User: How does this minibinder sit on its target, a ficolin-1-like protein from Crotalus?

Target: MNLLLGSLLLAGVCSLGDATNIPVMANFDNQRIAKAWYPLLSIPTGQLRSVQFHPFQLVAQPNGNLKYRIRVTKNGRCGTEDVMLNKQSQPGDYVTSVPSTLRFVETDYNTYFIAYITRGSGNLDTFLALAGTQPNVTPALETKFRTVANSLGVTGGILHSVLLATC

Starting binder: QGPLRVGPDHYQIPASNDRDEAEQVEAGLRERYPATPIQLLPPMFVSLYRIRVRVPDAASAREIWRFIRRLLARIRARR

The predicted pose of the binder on its target:
């Protein structure tokens, strides 16, 4: 018998203390997510020290992996910087050597995705994020993000990104 | 803003959102602290390069953070 089955089975209580338990979406397809994205909205669940974000590309890799690619100036020339997203046992659950984790929560593949992002073992840069395929936030995207965040017990205020220009 | 502890003896310290500056910070740290394990971390969503260091305590991490801040000021003054 589990005392948590009764009136105490709240999402926050079942989320292992202060940690947010964010499930990965079902049936994630790394080919369909492979496009350019704008990180538009975030809700911190830990410390988030900046809302300055790069637009990025996801590039599909063999074995279900993804590559996170940004364009940066190096030695006065435009190039790319890549981070490999290594697929874990469930499709849509990723880790990097930075280290960080990225867990896809929900996407329609064409207009947005929502993901939960952590960085290292600390509570640094731990947040729920929405990325869009267009650089502008719309009321529909903000409503979608709030709705999904609420369903996950993520109740902080929504922060709007400052998108950095890319080369 | 300052060092963030990410393990028993590991800290992440903000460097720069500019790749060239971050590389110069890494080089300066390797010259000044040659025995300290140091790794330049690329950005991931947040547009910020960080330095991960292995040092015994927060005071050591803050010393490195102050050095990074001074080094960045010198780098930017040359521009």
């Amino acid at each position: 018998m589990n005392l948590l089955l009764g009136s105490l089975l709240l999402a926050g209580v079942c989320s292992l203390g202060d940690a947010t338990n964010i499930p990965v979406m079902a049936n994630f397809d790394n080919q369909r997510i492979a496009k350019a994205w704008y990180p538009l909205l975030s809700i911190p669940t830990g410390q988030l020290r900046s809302v300055q974000f790069h637009p990025f590309q996801l590039v599909a890799q063999p074995n279900g992996n993804l590559k996170y690619r940004i364009r940066v100036t190096k030695n006065g020339r435009c190039g790319t910087e890549d981070v490999m997203l290594n697929k874990q046992s469930q499709p849509g659950d990723y880790v990097t050597s930075v280290p960080s984790t990225l867990r896809f929560v929900e996407t329609d593949y064409n207009t947005y995705f929502i993901a939960y992002i952590t960085r290292g073992s600390g509570n640094l840069d731990t947040f729920l994020a929405l990325a869009g395929t267009q650089p502008n936030v719309t009321p529909a995207l903000e409503t979608k993000f709030r709705t999904v965040a609420n369903s996950l017990g993520v109740t902080g205020g929504i922060l709007h990104s400052v998108l950095l220009a890319t080369c | 803003q300052g060092p963030l502890r990410v393990g028993p003896d590991h800290y992440q310290i903000p460097a720069s959102n500019d790749r060239d500056e971050a590389e110069q910070v890494e080089a300066g740290l390797r010259e000044r602290y040659p025995a300290t394990p140091i790794q330049l971390l690329p950005p991931m969503f947040v547009s910020l390069y960080r330095i991960r260091v292995r040092v015994p305590d927060a005071a050591s991490a803050r010393e490195i953070w102050r050095f990074i801040r001074r080094l960045l000021a010198r780098i930017r003054a040359r521009r």

Advisor: All structures and binding outcomes here are computed, not measured in an assay. The binder's P42–S47 loop lies against a largely hydrophobic target surface that includes F53, Y68, L85 and L102. Around it, binder R19, E23 and R50 form salt bridges with target E81, K74 and D125, respectively.

User: Binder G2 has no steady contact, and D20 hydrogen-bonds to the backbone of target N75. Would G2R+D20G be expected to bind less well than the starting sequence?

Advisor: No, about as well, so the start remains the parent sequence. R2 finds no partner and G20 only grazes target T73 and K74, suggesting the hydrogen bond is dispensable here.

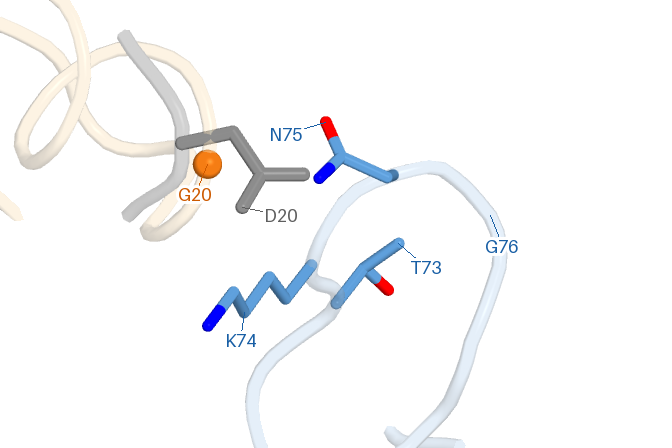
D20G is shown near target T73, K74 and N75, with the old side chain gray, the new residue orange and target residues blue. In every panel, a dashed line is a polar contact in that particular model; the description keeps to bonds found in a majority of the models.

User: Binder M44 rests against target Y68, V83 and L85, while G2 and E31 lack steady contacts. Is G2R+E31A+M44F likely to reinforce the interaction?

Advisor: Yes, the predicted gain is large, and all three substitutions carry forward. F44 keeps target Y68 and L85 and adds T96, S100, L102 and I117. Its ring probably fills this hydrophobic site more fully, though it is not tested alone. R2 merely brushes target R49, and A31 makes no contact.

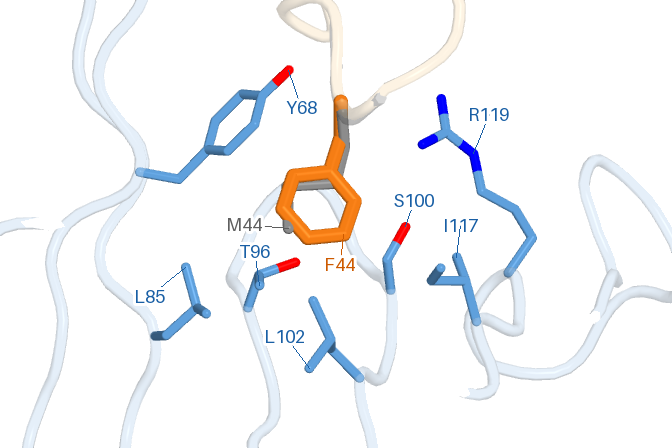
M44F is shown among target Y68, L85, T96 and L102.

User: Binder Q12 touches target L124, and I64 has no steady contact. Is Q12W+I64V a stronger or weaker binder in the predictions?

Advisor: It is predicted to be stronger and becomes the parent sequence. W12 spreads across target P99, R119, G120 and L124, plausibly burying more surface, while V64 stays off the interface.

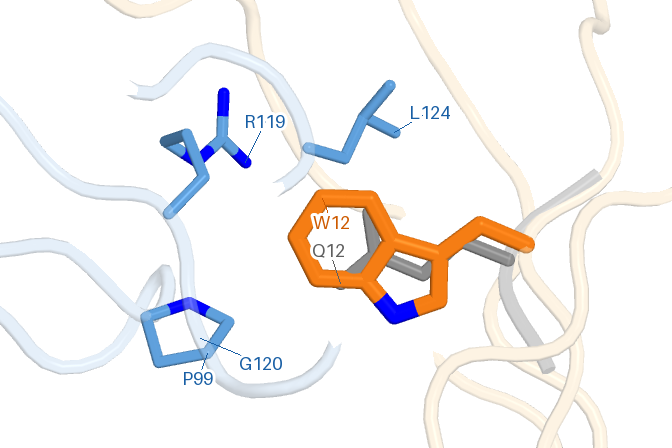
Q12W is shown beside target P99, R119, G120 and L124.

User: Binder F44 occupies the target's Y68 site, V46 touches target F53 and D125, and S47 hydrogen-bonds to target Q52. Before I order F44Y+V46L+S47D, is it predicted to hurt binding?

Advisor: Yes, predicted binding suffers. Y44 loses target T96, L102 and I117, L46 moves to target R119, and D47 touches Q52 without the hydrogen bonds. Added polarity may unsettle the loop.

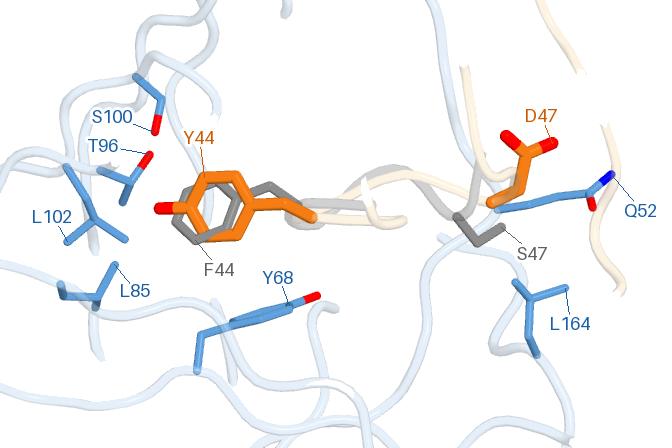
F44Y+S47D is shown with target Q52, Y68, L102 and L164.

User: Binder N17 hydrogen-bonds to target Q52, while F44 and F45 both contact target Y68, L102 and I117. Is N17V+F44E+F45L predicted to be the better binder?

Advisor: No, far worse. No reliable bound arrangement emerges, so new contacts cannot be described. Putting a charge in a hydrophobic site while removing both rings is a likely cause.

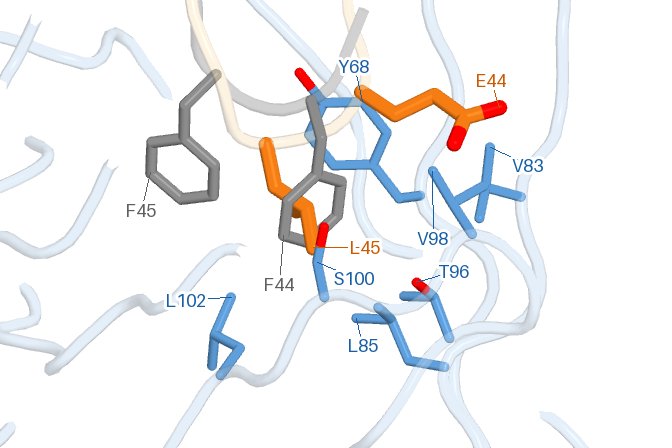
F44E+F45L is shown with target Y68, L85 and L102.

User: Binder W12 covers target P99, R119, G120 and L124, and D20 contacts target K74 and N75. Is W12Y+D20H predicted to be better, worse or the same?

Advisor: Far worse. Y12 meets target V98 and P99 and hydrogen-bonds to the S97 backbone, while H20 has no steady partner. Since glycine is tolerated at 20, losing aspartate alone seems an insufficient explanation.

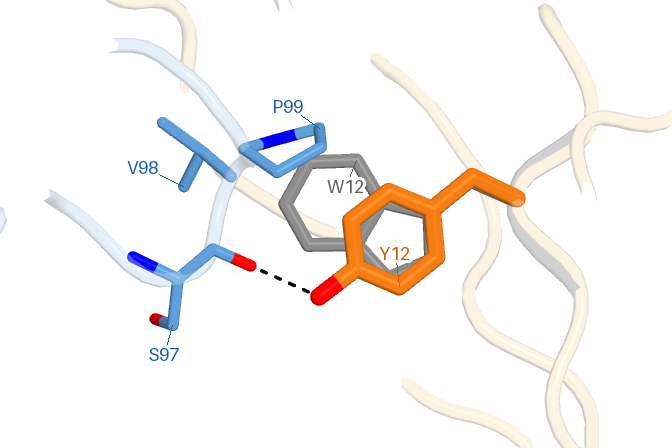
W12Y is shown near target S97, V98 and P99, with the old binder laid onto the new pose.

User: Binder R19 touches target K74, P43 touches target I70, and S47 meets target Q52, H54 and L164. Would R19Y+P43F+S47R be expected to bind less well than the parent sequence?

Advisor: Yes, less well. Y19 stays on K74, F43 adds target H54 and V72, and R47 hydrogen-bonds to target H54 and A165. These added contacts do not explain the decline.

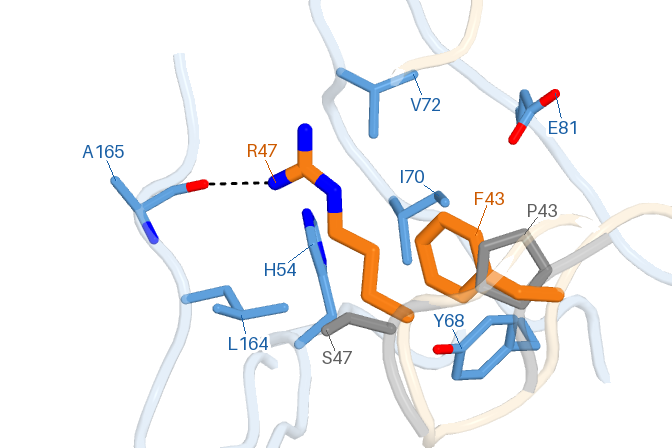
P43F+S47R is shown with target H54, I70, V72 and A165.

User: Binder R19 lies against the like-charged target K74, and Y49 hydrogen-bonds to target E81. Is R19Y+Y49F likely to reinforce the interaction?

Advisor: No, it is predicted to undermine it. Y19 touches target V72 and K74, while F49 still meets E81 but cannot hydrogen-bond. The missing hydroxyl may matter, although Y19 could also contribute.

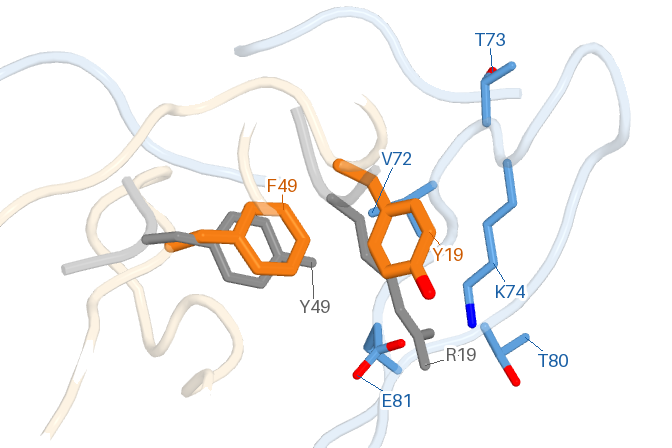
R19Y+Y49F is shown near target V72, K74 and E81.

User: Binder L4 contacts target R49 and L124, W12 covers the patch around target P99, and R19 adjoins target K74. Is L4V+W12V+R19H modelled as stronger or weaker?

Advisor: It is modelled as stronger and becomes the parent sequence. Both valines only skim the target, so tryptophan at 12 is not essential. H19 retains the K74 contact and, being mostly neutral, may ease charge repulsion. Tyrosine also removes that charge without its variants improving, so this is at most a partial explanation.

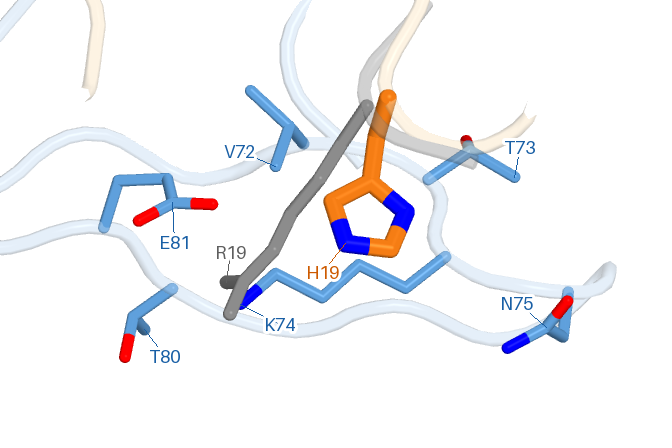
R19H is shown near target K74, N75 and E81.

User: Binder P42 rests on target E81, V83 and V98, and V46 on target F53. Before I order P42N+V46S, should I expect it to hurt binding?

Advisor: Yes, predicted binding suffers badly. The binder shifts, with N42 just grazing target R119 and S46 target Y68. The loop probably misses both proline's rigidity and the nonpolar packing.

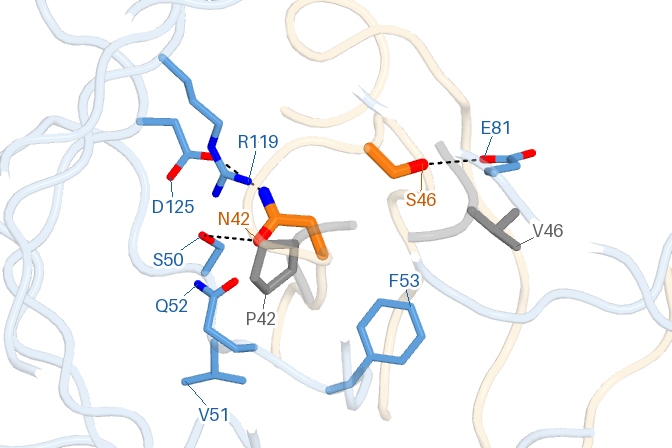
P42N+V46S is shown near target F53, E81 and R119, with the old binder laid onto the new pose.

User: Binder F45 nestles among target F56, Y68 and L102, while Y49 and R52 hydrogen-bond to target E81 and S97, respectively. Is F45Y+Y49D+R52V predicted to be the better binder?

Advisor: No, far worse. The binder moves, Y45 loses L102 and gains target A129, D49 loses contact, and V52 meets target L124. A buried hydroxyl and repulsion between D49 and E81 are plausible costs.

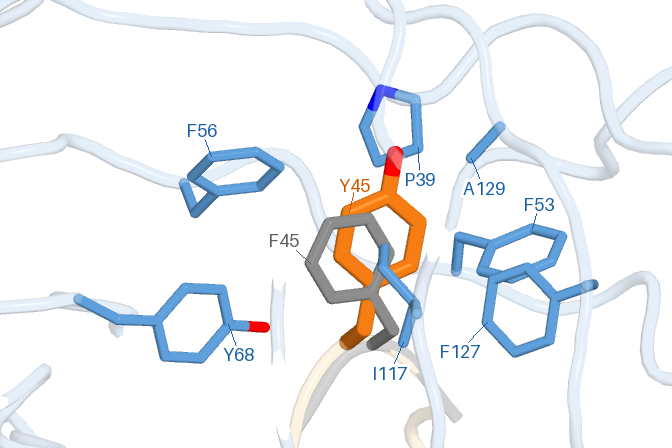
F45Y is shown among target F53, F56, Y68 and A129.

User: Binder F44 fills the target's Y68 site, and R52 bonds to the backbone of target S97. Is F44M+R52E better, worse or the same for predicted binding?

Advisor: Far worse. M44 keeps only target Y68, L85 and T96, and E52 has no steady partner. This fits a preference for phenylalanine at 44, though the charge reversal may share the blame.

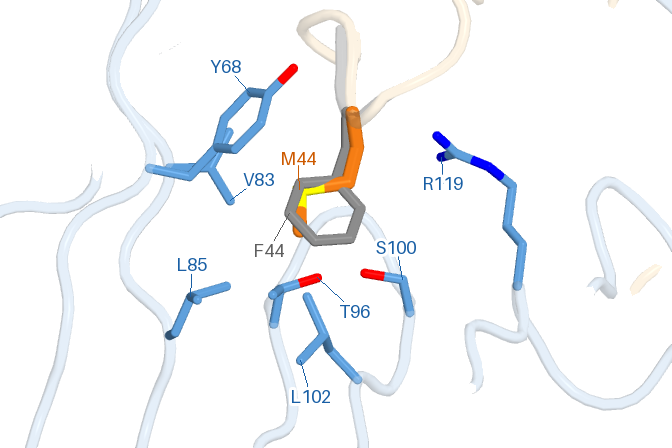
F44M is shown among target Y68, L85, T96 and L102.

User: Binder R50 pairs with target D125 near target R119, R52 bonds to target S97, and V64 lacks contacts. Would R50A+R52A+V64I be expected to bind less well?

Advisor: Yes, less well. A50 scarcely reaches R119, and A52 and I64 have no steady contacts. Losing the salt bridge and hydrogen bond apparently outweighs any relief from repulsion by R119.

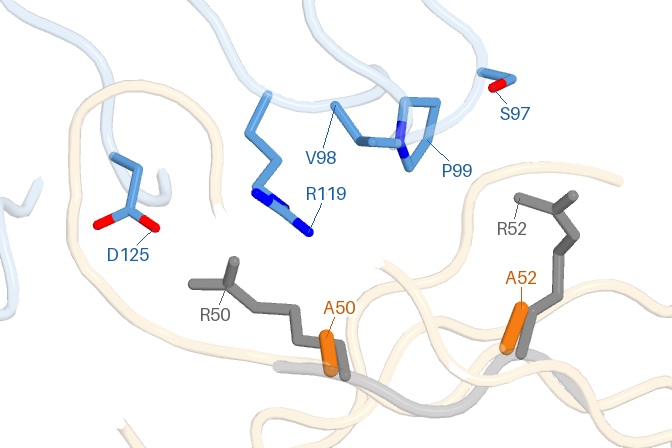
R50A+R52A is shown near target S97, R119 and D125.

User: Binder F44 and F45 both contact target Y68 and L102, and Y49 hydrogen-bonds to target E81. Is F44Y+F45Y+Y49F likely to reinforce the interaction?

Advisor: No, it is predicted to undermine it severely. The binder cannot be placed reliably. Chemistry suggests a mismatch: hydroxyls enter hydrophobic surroundings while one with a polar partner disappears.

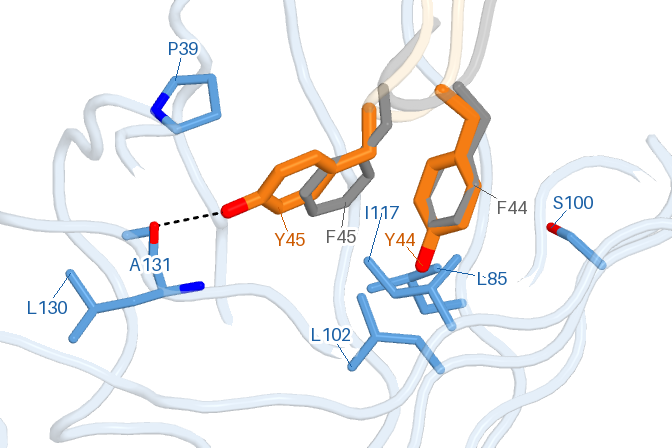
F44Y+F45Y is shown with target P39, L85, L102 and I117.

User: Binder H19 touches target K74, and P43 touches target I70. Is H19L+P43W predicted to be stronger or weaker?

Advisor: Predicted binding is much weaker. L19 keeps K74 and W43 adds target H54, L164 and E81, but binder D20 loses target N75 and F45 loses target P39. Replacing proline with a bulky ring may distort the loop.

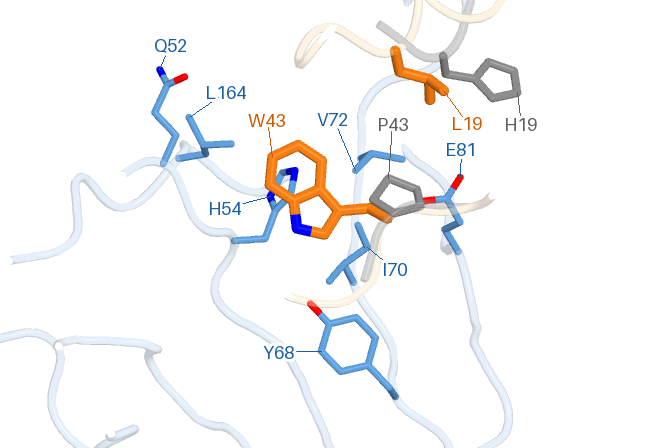
H19L+P43W is shown with target H54, I70, E81 and L164.

User: Which design comes out best, and what does this target want?

Advisor: The best carries G2R+L4V+Q12V+R19H+E31A+M44F+I64V. It is predicted to bind far better than the start, with a confidently modelled interface.

Final binder: QRPVRVGPDHYVIPASNDHDEAEQVEAGLRARYPATPIQLLPPFFVSLYRIRVRVPDAASAREVWRFIRRLLARIRARR

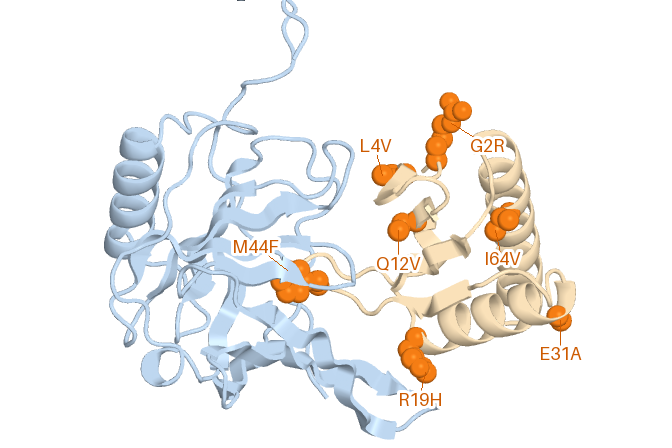
The final complex is shown with the target pale blue, the binder pale orange and side chains that differ from the start as orange spheres.

The predictions favor a hydrophobic binder loop, with F44 against target Y68, L85 and L102, and F45 among target F53, F56, I117 and F127. They favor prolines at 42 and 43, a compact nonpolar V46, and a small S47 hydrogen-bonding to target Q52 and H54.

Beside the loop, they favor polar partners: binder Y49 for target E81, R50 for target D125, and R52 for the target's S97 backbone. Histidine suits binder position 19, and positions 4 and 12 need not be large.

Variants with charge or hydroxyls at 44 or 45, bulky rings at 43, or polar residues at 42 and 46 fare worse, as do those that remove the polar partners. Because every variant combines substitutions, these individual preferences remain inferences.